Researcher: The target is a short chain dehydrogenase: MTDKGSALIVGVGPGLGVAVARAFAEAGHPVALIGRTDTKLKELAAQLHAEGHTAQAYQADAADPARLRSVLDAAVAELGAPEVLVYNAALARPDTPTGVSPEDWTAGLAVNVVGATVAASHVIPALRGGRGTVLFTGGGFALAPSPVYATLSVGKAALRAYAQALHEDQRDAGVHVTTVTIGGFINAGDDRFDPAAIARVYVELHQHPQDQWQAEHLYA

The starting binder is: MRDFKDYSLEELKEIYIKNKKKYKEDFGEDVPDDLNFDFDDFKDDDELRKKLEFTILTIDFYFQYGP

The two are predicted to dock like this:
């Protein structure tokens, strides 16, 4: 086992999610790549392994609480005690505030909110024993909702509120809880928002001492 | 926070072209059909701009969270 605890990354694809996983792997953490598409996850894990990192793929839909808990347990059993949980999963569909069925509201919130609460609630007891950090990927829609991404905007606002409450609930137990609010467009000509640049922020936040912990980091 | 009012129409076109290419590199396939269009299909620049902004934003979310 390495001398660093595992980093559990929920919501991994070829963009930001794998960049976050790579950044933690470069910092010496074994990484769990958790996401919906098993073949893509295995390809990404193989890439990290070829780069010299410990990385394993775990297939779970964040909207399925039992499956999500099961793969988090498997990752901890195989990669060791957790040190970091990152929740980067989201369902981002174009929709309007009055044009969304109750079923689609429920489906969006299951990924954008409930899955985050399930992952955090499940992993936090093991994080209290060490250098534990929970990071939620946020976005500007939490602060300035979009009328053409209604369910995502509501989900990000709710996730932001959950992260603030969890930060207060857990800081005396030694668990660092922060949302990373990304205020720019990835791959739109501003290098500050390249996935690798954003991913370094997650590692830096994990390394912050307790007197610098804040519930929200605005990366703009 | 960044928004689209800081970009000219020509800059939005350039971002769209780059994002389609990067999407194919990252995901192994073209962007979904509803995000794939010709600029000449639009009768005026305001309609084109709206489509570009929506498409760029949607692809940005795919880079963040996956499709």

Modeller: All structures here are computed, and each replacement's effect is inferred from the predicted interface, not measured.

Researcher: Gln64, in the binder's second helix, rests against the target's Ile186 and hydrogen-bonds through its backbone to Asn88. Should Gln64 to Phe be avoided?

Modeller: No, it boosts predicted binding, giving a new working design. Phe64 keeps both contacts and adds the target's Leu16 and Ile182. An aromatic ring probably suits this hydrophobic patch better than a polar amide.

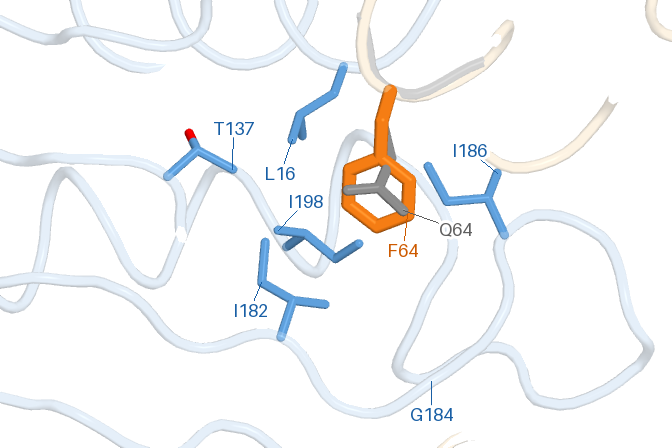
Gln64 to Phe near the target's Leu16, Ile182 and Ile186, with the old side chain gray, the new one orange and target residues blue. The close-ups each come from a single predicted structure, whose polar contacts are dashed; the text counts only contacts that most of the models share.

Researcher: Next come Met1 to Tyr and Phe63 to Trp. Met1 touches the target's Gly140, Gly183 and Leu218; second-helix Phe63 contacts Ile186, Asn187 and Leu16's backbone. Which way does affinity shift?

Modeller: Downward in the prediction, so both are dropped. Tyr1 trades the target's Leu218 for Leu143, Trp63 adds Gly15, and the binder's Tyr65 leaves Asn88. Extra bulk may disturb the fit, but either replacement could be responsible.

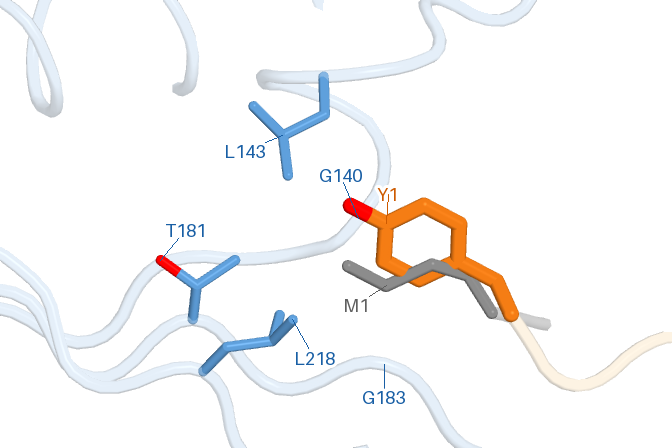
Met1 to Tyr beside the target's Gly140, Leu143, Gly183 and Leu218.

Researcher: Does Met1 to Phe, at that same loop position, compromise binding relative to the working design?

Modeller: No, predicted binding matches, and Met1 stays. The ring keeps methionine's partners and adds the target's Leu143, so either nonpolar side chain seems adequate.

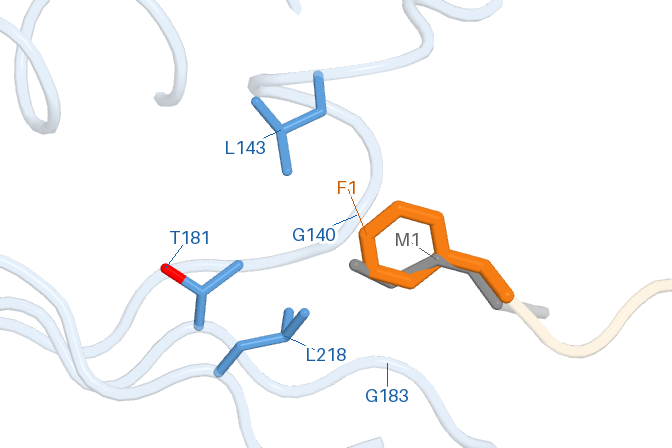
Met1 to Phe among the target's Gly140, Leu143, Gly183 and Leu218.

Researcher: Asn19, in the first helix, grazes the target's Ile186 and Asn187. How does Asn19 to Arg look?

Modeller: Very poor; modelled binding deteriorates sharply, and it is discarded. Arg19 only skims those residues and Ala188. The binder shifts, losing contacts with the target's Gly183, Ala188 and Leu218 elsewhere. A long, charged side chain probably fits badly against this loop.

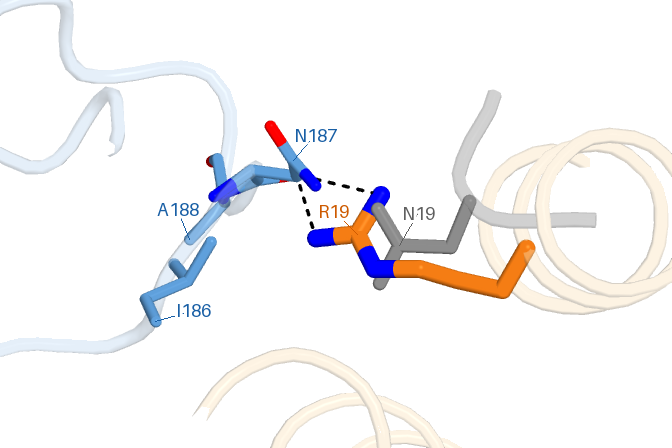
Asn19 to Arg by the target's Ile186, Asn187 and Ala188.

Researcher: Should Lys18 to Asn with Asn19 to Gln be avoided? Lys18 has no steady partner, while Asn19 has those faint loop contacts.

Modeller: No, predicted binding rises, and both join the working design. Asn18 hydrogen-bonds to the backbone of the target's Asn187, while Gln19 still only brushes the loop. Neutral amides plausibly suit exposed backbone, though neither replacement can be credited alone.

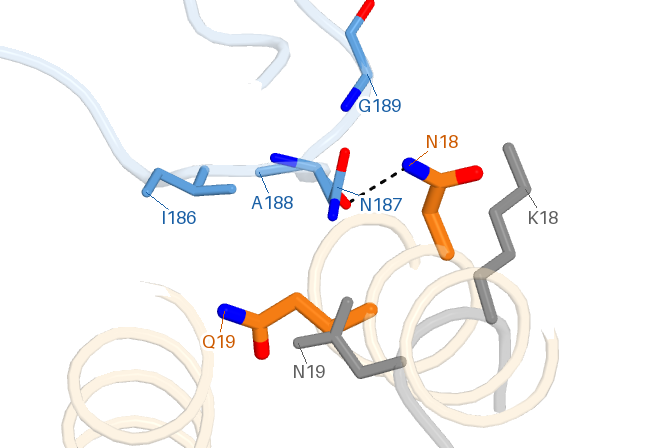
Lys18 to Asn and Asn19 to Gln along the target's Ile186, Asn187 and Ala188.

Researcher: Predict the direction for Asp3 to Gln with Ile15 to Met. Loop residue Asp3 has no lasting contact; first-helix Ile15 meets the target's Ala188.

Modeller: Upward; expected affinity rises, and both are kept. Met15 reaches the target's Phe185 as well as Ala188. Gln3 stays unengaged, but neighboring Arg2 gains a salt bridge to the target's Asp190 and a backbone hydrogen bond to Gly183, while nearing the like-charged Arg192. Methionine's reach, the removal of an acid beside Arg2, or both may help.

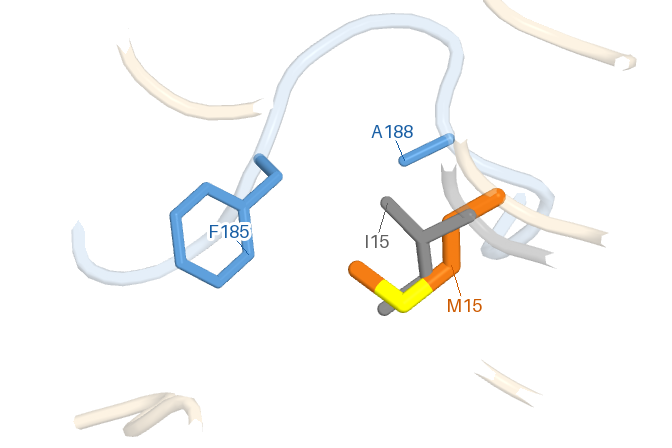
Ile15 to Met next to the target's Phe185 and Ala188.

Researcher: In the second helix, Thr55 has no steady partner and Leu57 lies against the target's Phe141 and Tyr149. Do Thr55 to Ala and Leu57 to Ile compromise binding?

Modeller: No, the prediction is level, and neither is adopted. Ala55 remains unengaged. Ile57 keeps both aromatic partners and adds the target's Phe185, apparently packing about as well as leucine.

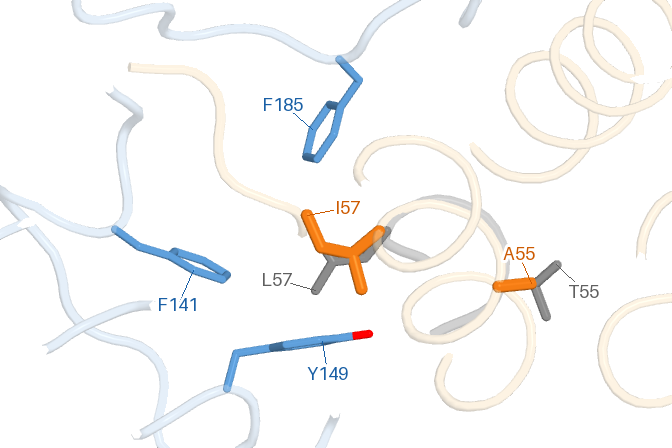
Leu57 to Ile and Thr55 to Ala, with the target's Phe141, Tyr149 and Phe185.

Researcher: How do Tyr7 to Ser and Asp60 to Val look? Loop residue Tyr7 brushes the target's Phe185; second-helix Asp60 rests on it and hydrogen-bonds to Ile186's backbone.

Modeller: Poor; computed binding weakens, so both are dropped. Ser7 has no steady contact. Val60 still meets the target's Phe185, but valine's side chain cannot hydrogen-bond, and the Ile186 link disappears. The binder's Arg2 also loses contacts with Gly183 through Phe185. Either replacement could be loosening the hold on this loop.

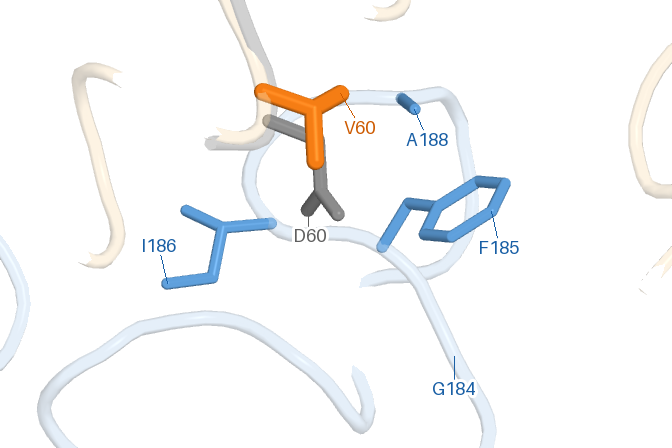
Asp60 to Val near the target's Gly184, Phe185 and Ile186.

Researcher: Should Leu57 to Ile alone be avoided, given leucine's contacts with the target's Phe141 and Tyr149?

Modeller: Not necessarily; it is predicted to be neutral, and Leu57 stays. Ile57 again adds the target's Phe185, while the binder's Gln19 loses a hydrogen bond to Ile186's backbone. Either branched hydrocarbon seems to serve.

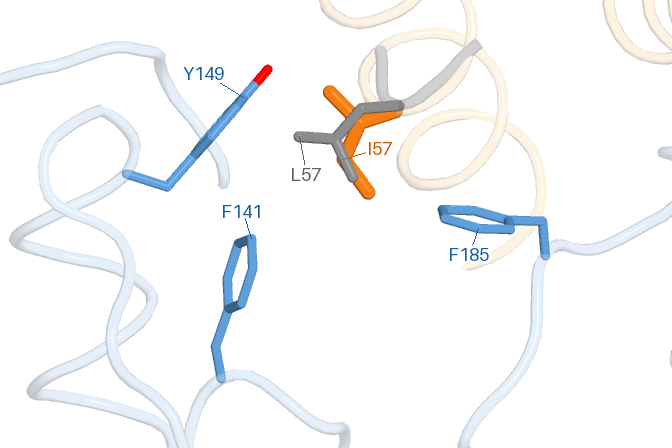
Leu57 to Ile against the target's Phe141, Tyr149 and Phe185.

Researcher: Met15 nestles against the target's Phe185 and Ala188. Where does Met15 to Phe send affinity?

Modeller: Downward in the model, so Met15 stays. Phe15 has the same partners, but the binder's Asn18 loses Ala188 and Gln19 its bond to Ile186, although new hydrogen bonds form elsewhere. The rigid ring may nudge the first helix out of position.

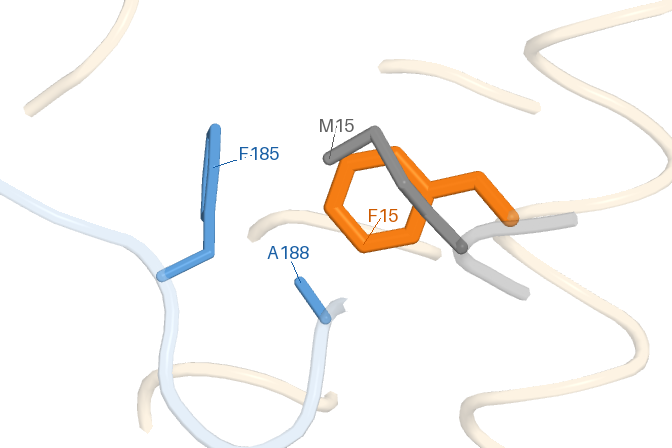
Met15 to Phe beside the target's Phe185 and Ala188.

Researcher: Do Met1 to Phe and Asp60 to Asn compromise binding? Met1 now touches the target's Gly183 and Leu218, and Asp60 holds Phe185 and Ile186.

Modeller: No, expected binding is comparable, and the working design stands. Phe1 leaves the target's Leu218 and gains Gly140, Leu143, Thr181 and Ala220. Asn60 preserves aspartate's packing and hydrogen bond, suggesting that the charge is dispensable.

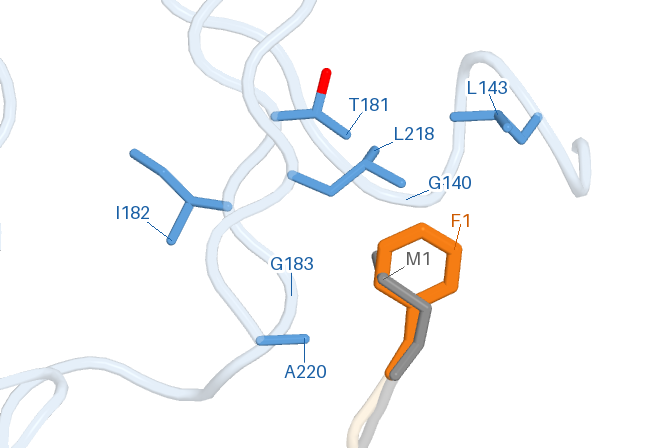
Met1 to Phe near the target's Gly140, Leu143, Thr181, Gly183 and Ala220.

Researcher: Asp26, in the first helix, skims the target's Pro14 and Asn187. How does Asp26 to Leu look?

Modeller: Unremarkable, with predicted binding unchanged; Asp26 stays. Leu26 only grazes those residues and Gly15, probably burying too little surface to matter.

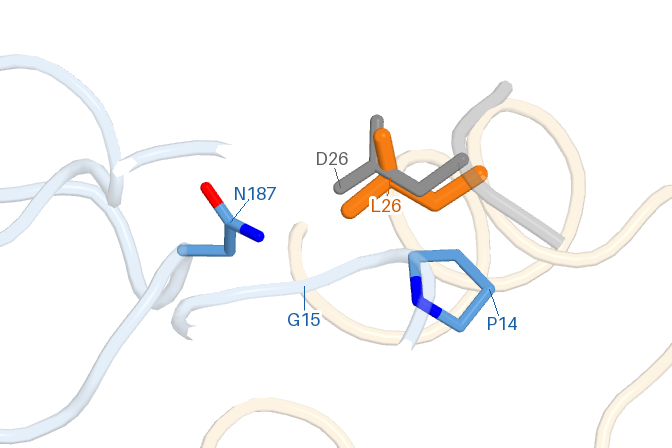
Asp26 to Leu by the target's Pro14, Gly15 and Asn187.

Researcher: Should Tyr7 to Asp with Met15 to Gln be avoided? Tyr7 lightly touches the target's Phe185, and Met15 covers Phe185 and Ala188.

Modeller: Yes, predicted binding falls steeply, and both are rejected. The binder cannot be placed reliably, so contacts offer no explanation. Making both positions polar might spoil the nonpolar surface facing the target's Phe185, or unsettle the binder's fold.

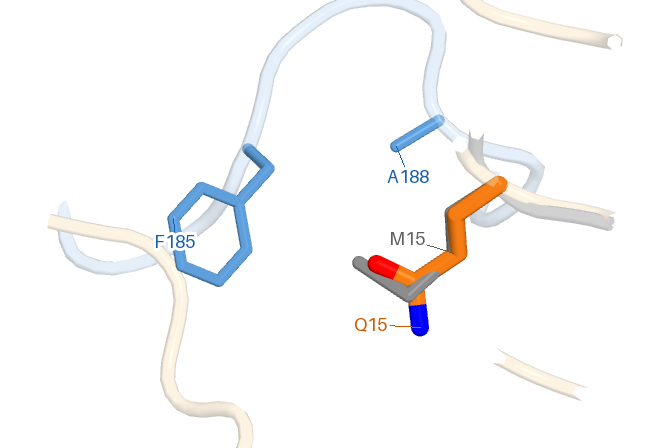
Met15 to Gln, overlaid on the earlier design's pose, with the target's Phe185 and Ala188.

Researcher: Which way does Met1 to Phe alone move affinity in the current working design, where Met1 meets the target's Gly183 and Leu218?

Modeller: Neither way; modelled affinity holds, and Met1 remains. Phe1 again spreads across the target's Gly140, Leu143, Thr181, Gly183 and Ala220. Touching more residues need not mean a better fit.

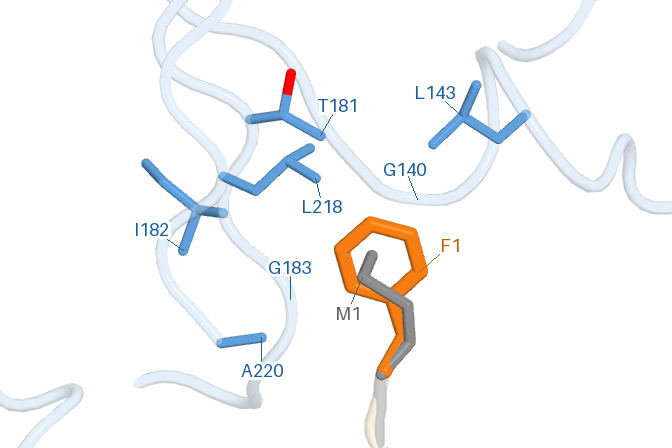
Met1 to Phe amid the target's Gly140, Leu143, Thr181, Gly183 and Ala220.

Researcher: Do Arg2 to Leu and Phe63 to Asp compromise binding? Arg2 lies along the target's Gly183 through Phe185 and Phe193, pairing with Asp190. Phe63 contacts Ile186, Asn187 and Leu16's backbone.

Modeller: Yes, severely in the prediction, so neither is kept. Leu2 retains the backbone bond to the target's Gly183 but loses the salt bridge and Phe185. Asp63 hydrogen-bonds to Gly15, Leu16 and Asn187 but abandons Ile186. Those bonds probably cannot repay the lost charge pairing and nonpolar packing, though the two effects are inseparable here.

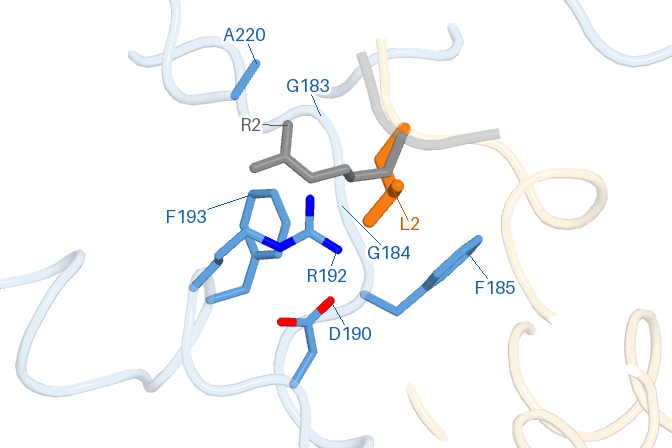
Arg2 to Leu near the target's Gly183, Phe185, Asp190, Arg192 and Phe193.

Researcher: Glu14, in the first helix, has no steady target contact. How does Glu14 to Lys look?

Modeller: Unremarkable; computed binding is about the same, and Glu14 stays. Lys14 finds no partner either, which probably explains why reversing the charge matters little.

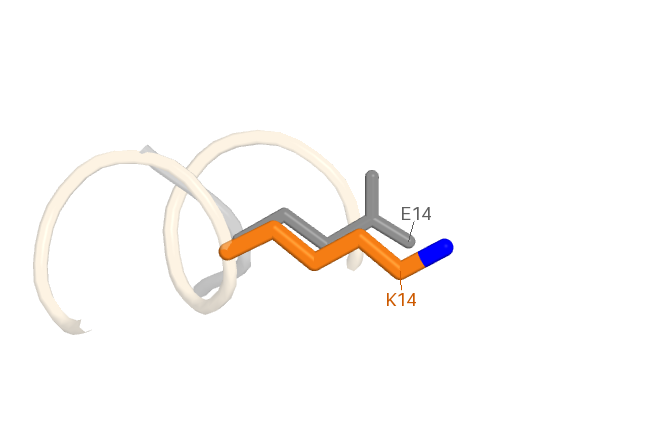
Glu14 to Lys, with no target residue close enough to draw.

Researcher: Which design comes out best?

Modeller: The one carrying Asp3 to Gln, Ile15 to Met, Lys18 to Asn, Asn19 to Gln and Gln64 to Phe. It has a confidently modelled interface and far better predicted binding than the start: MRQFKDYSLEELKEMYINQKKKYKEDFGEDVPDDLNFDFDDFKDDDELRKKLEFTILTIDFYFFYGP

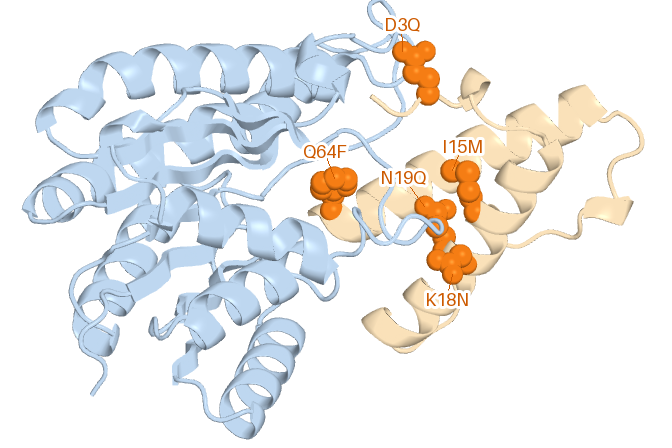
The final complex, with the target pale blue, the binder pale orange and side chains differing from the start as orange spheres.

Researcher: What does this target want from a binder?

Modeller: The predictions favor hydrophobic packing from the second helix: Phe64 against the target's Leu16, Ile182 and Ile186, and Leu or Ile at 57 against Phe141 and Tyr149. The binder's Phe54, Phe61 and Tyr65 also contribute contacts, but are never varied.

Along the target's loop from Gly183 to Asp190, they favor flexible, nonpolar Met15, neutral amides at 18 and 19, and hydrogen-bonding Asp or Asn at 60. They also support retaining Arg2, Tyr7 and Phe63, though that evidence comes from paired replacements. Position 1 accepts Met or Phe, and the replacements at 14, 26 and 55 matter little.

The clearest predicted liabilities are Arg at 19 and Phe at 15. The paired designs also warn against small or acidic residues at 7, Gln at 15, Val at 60, Tyr at 1, Leu at 2, and Trp or Asp at 63.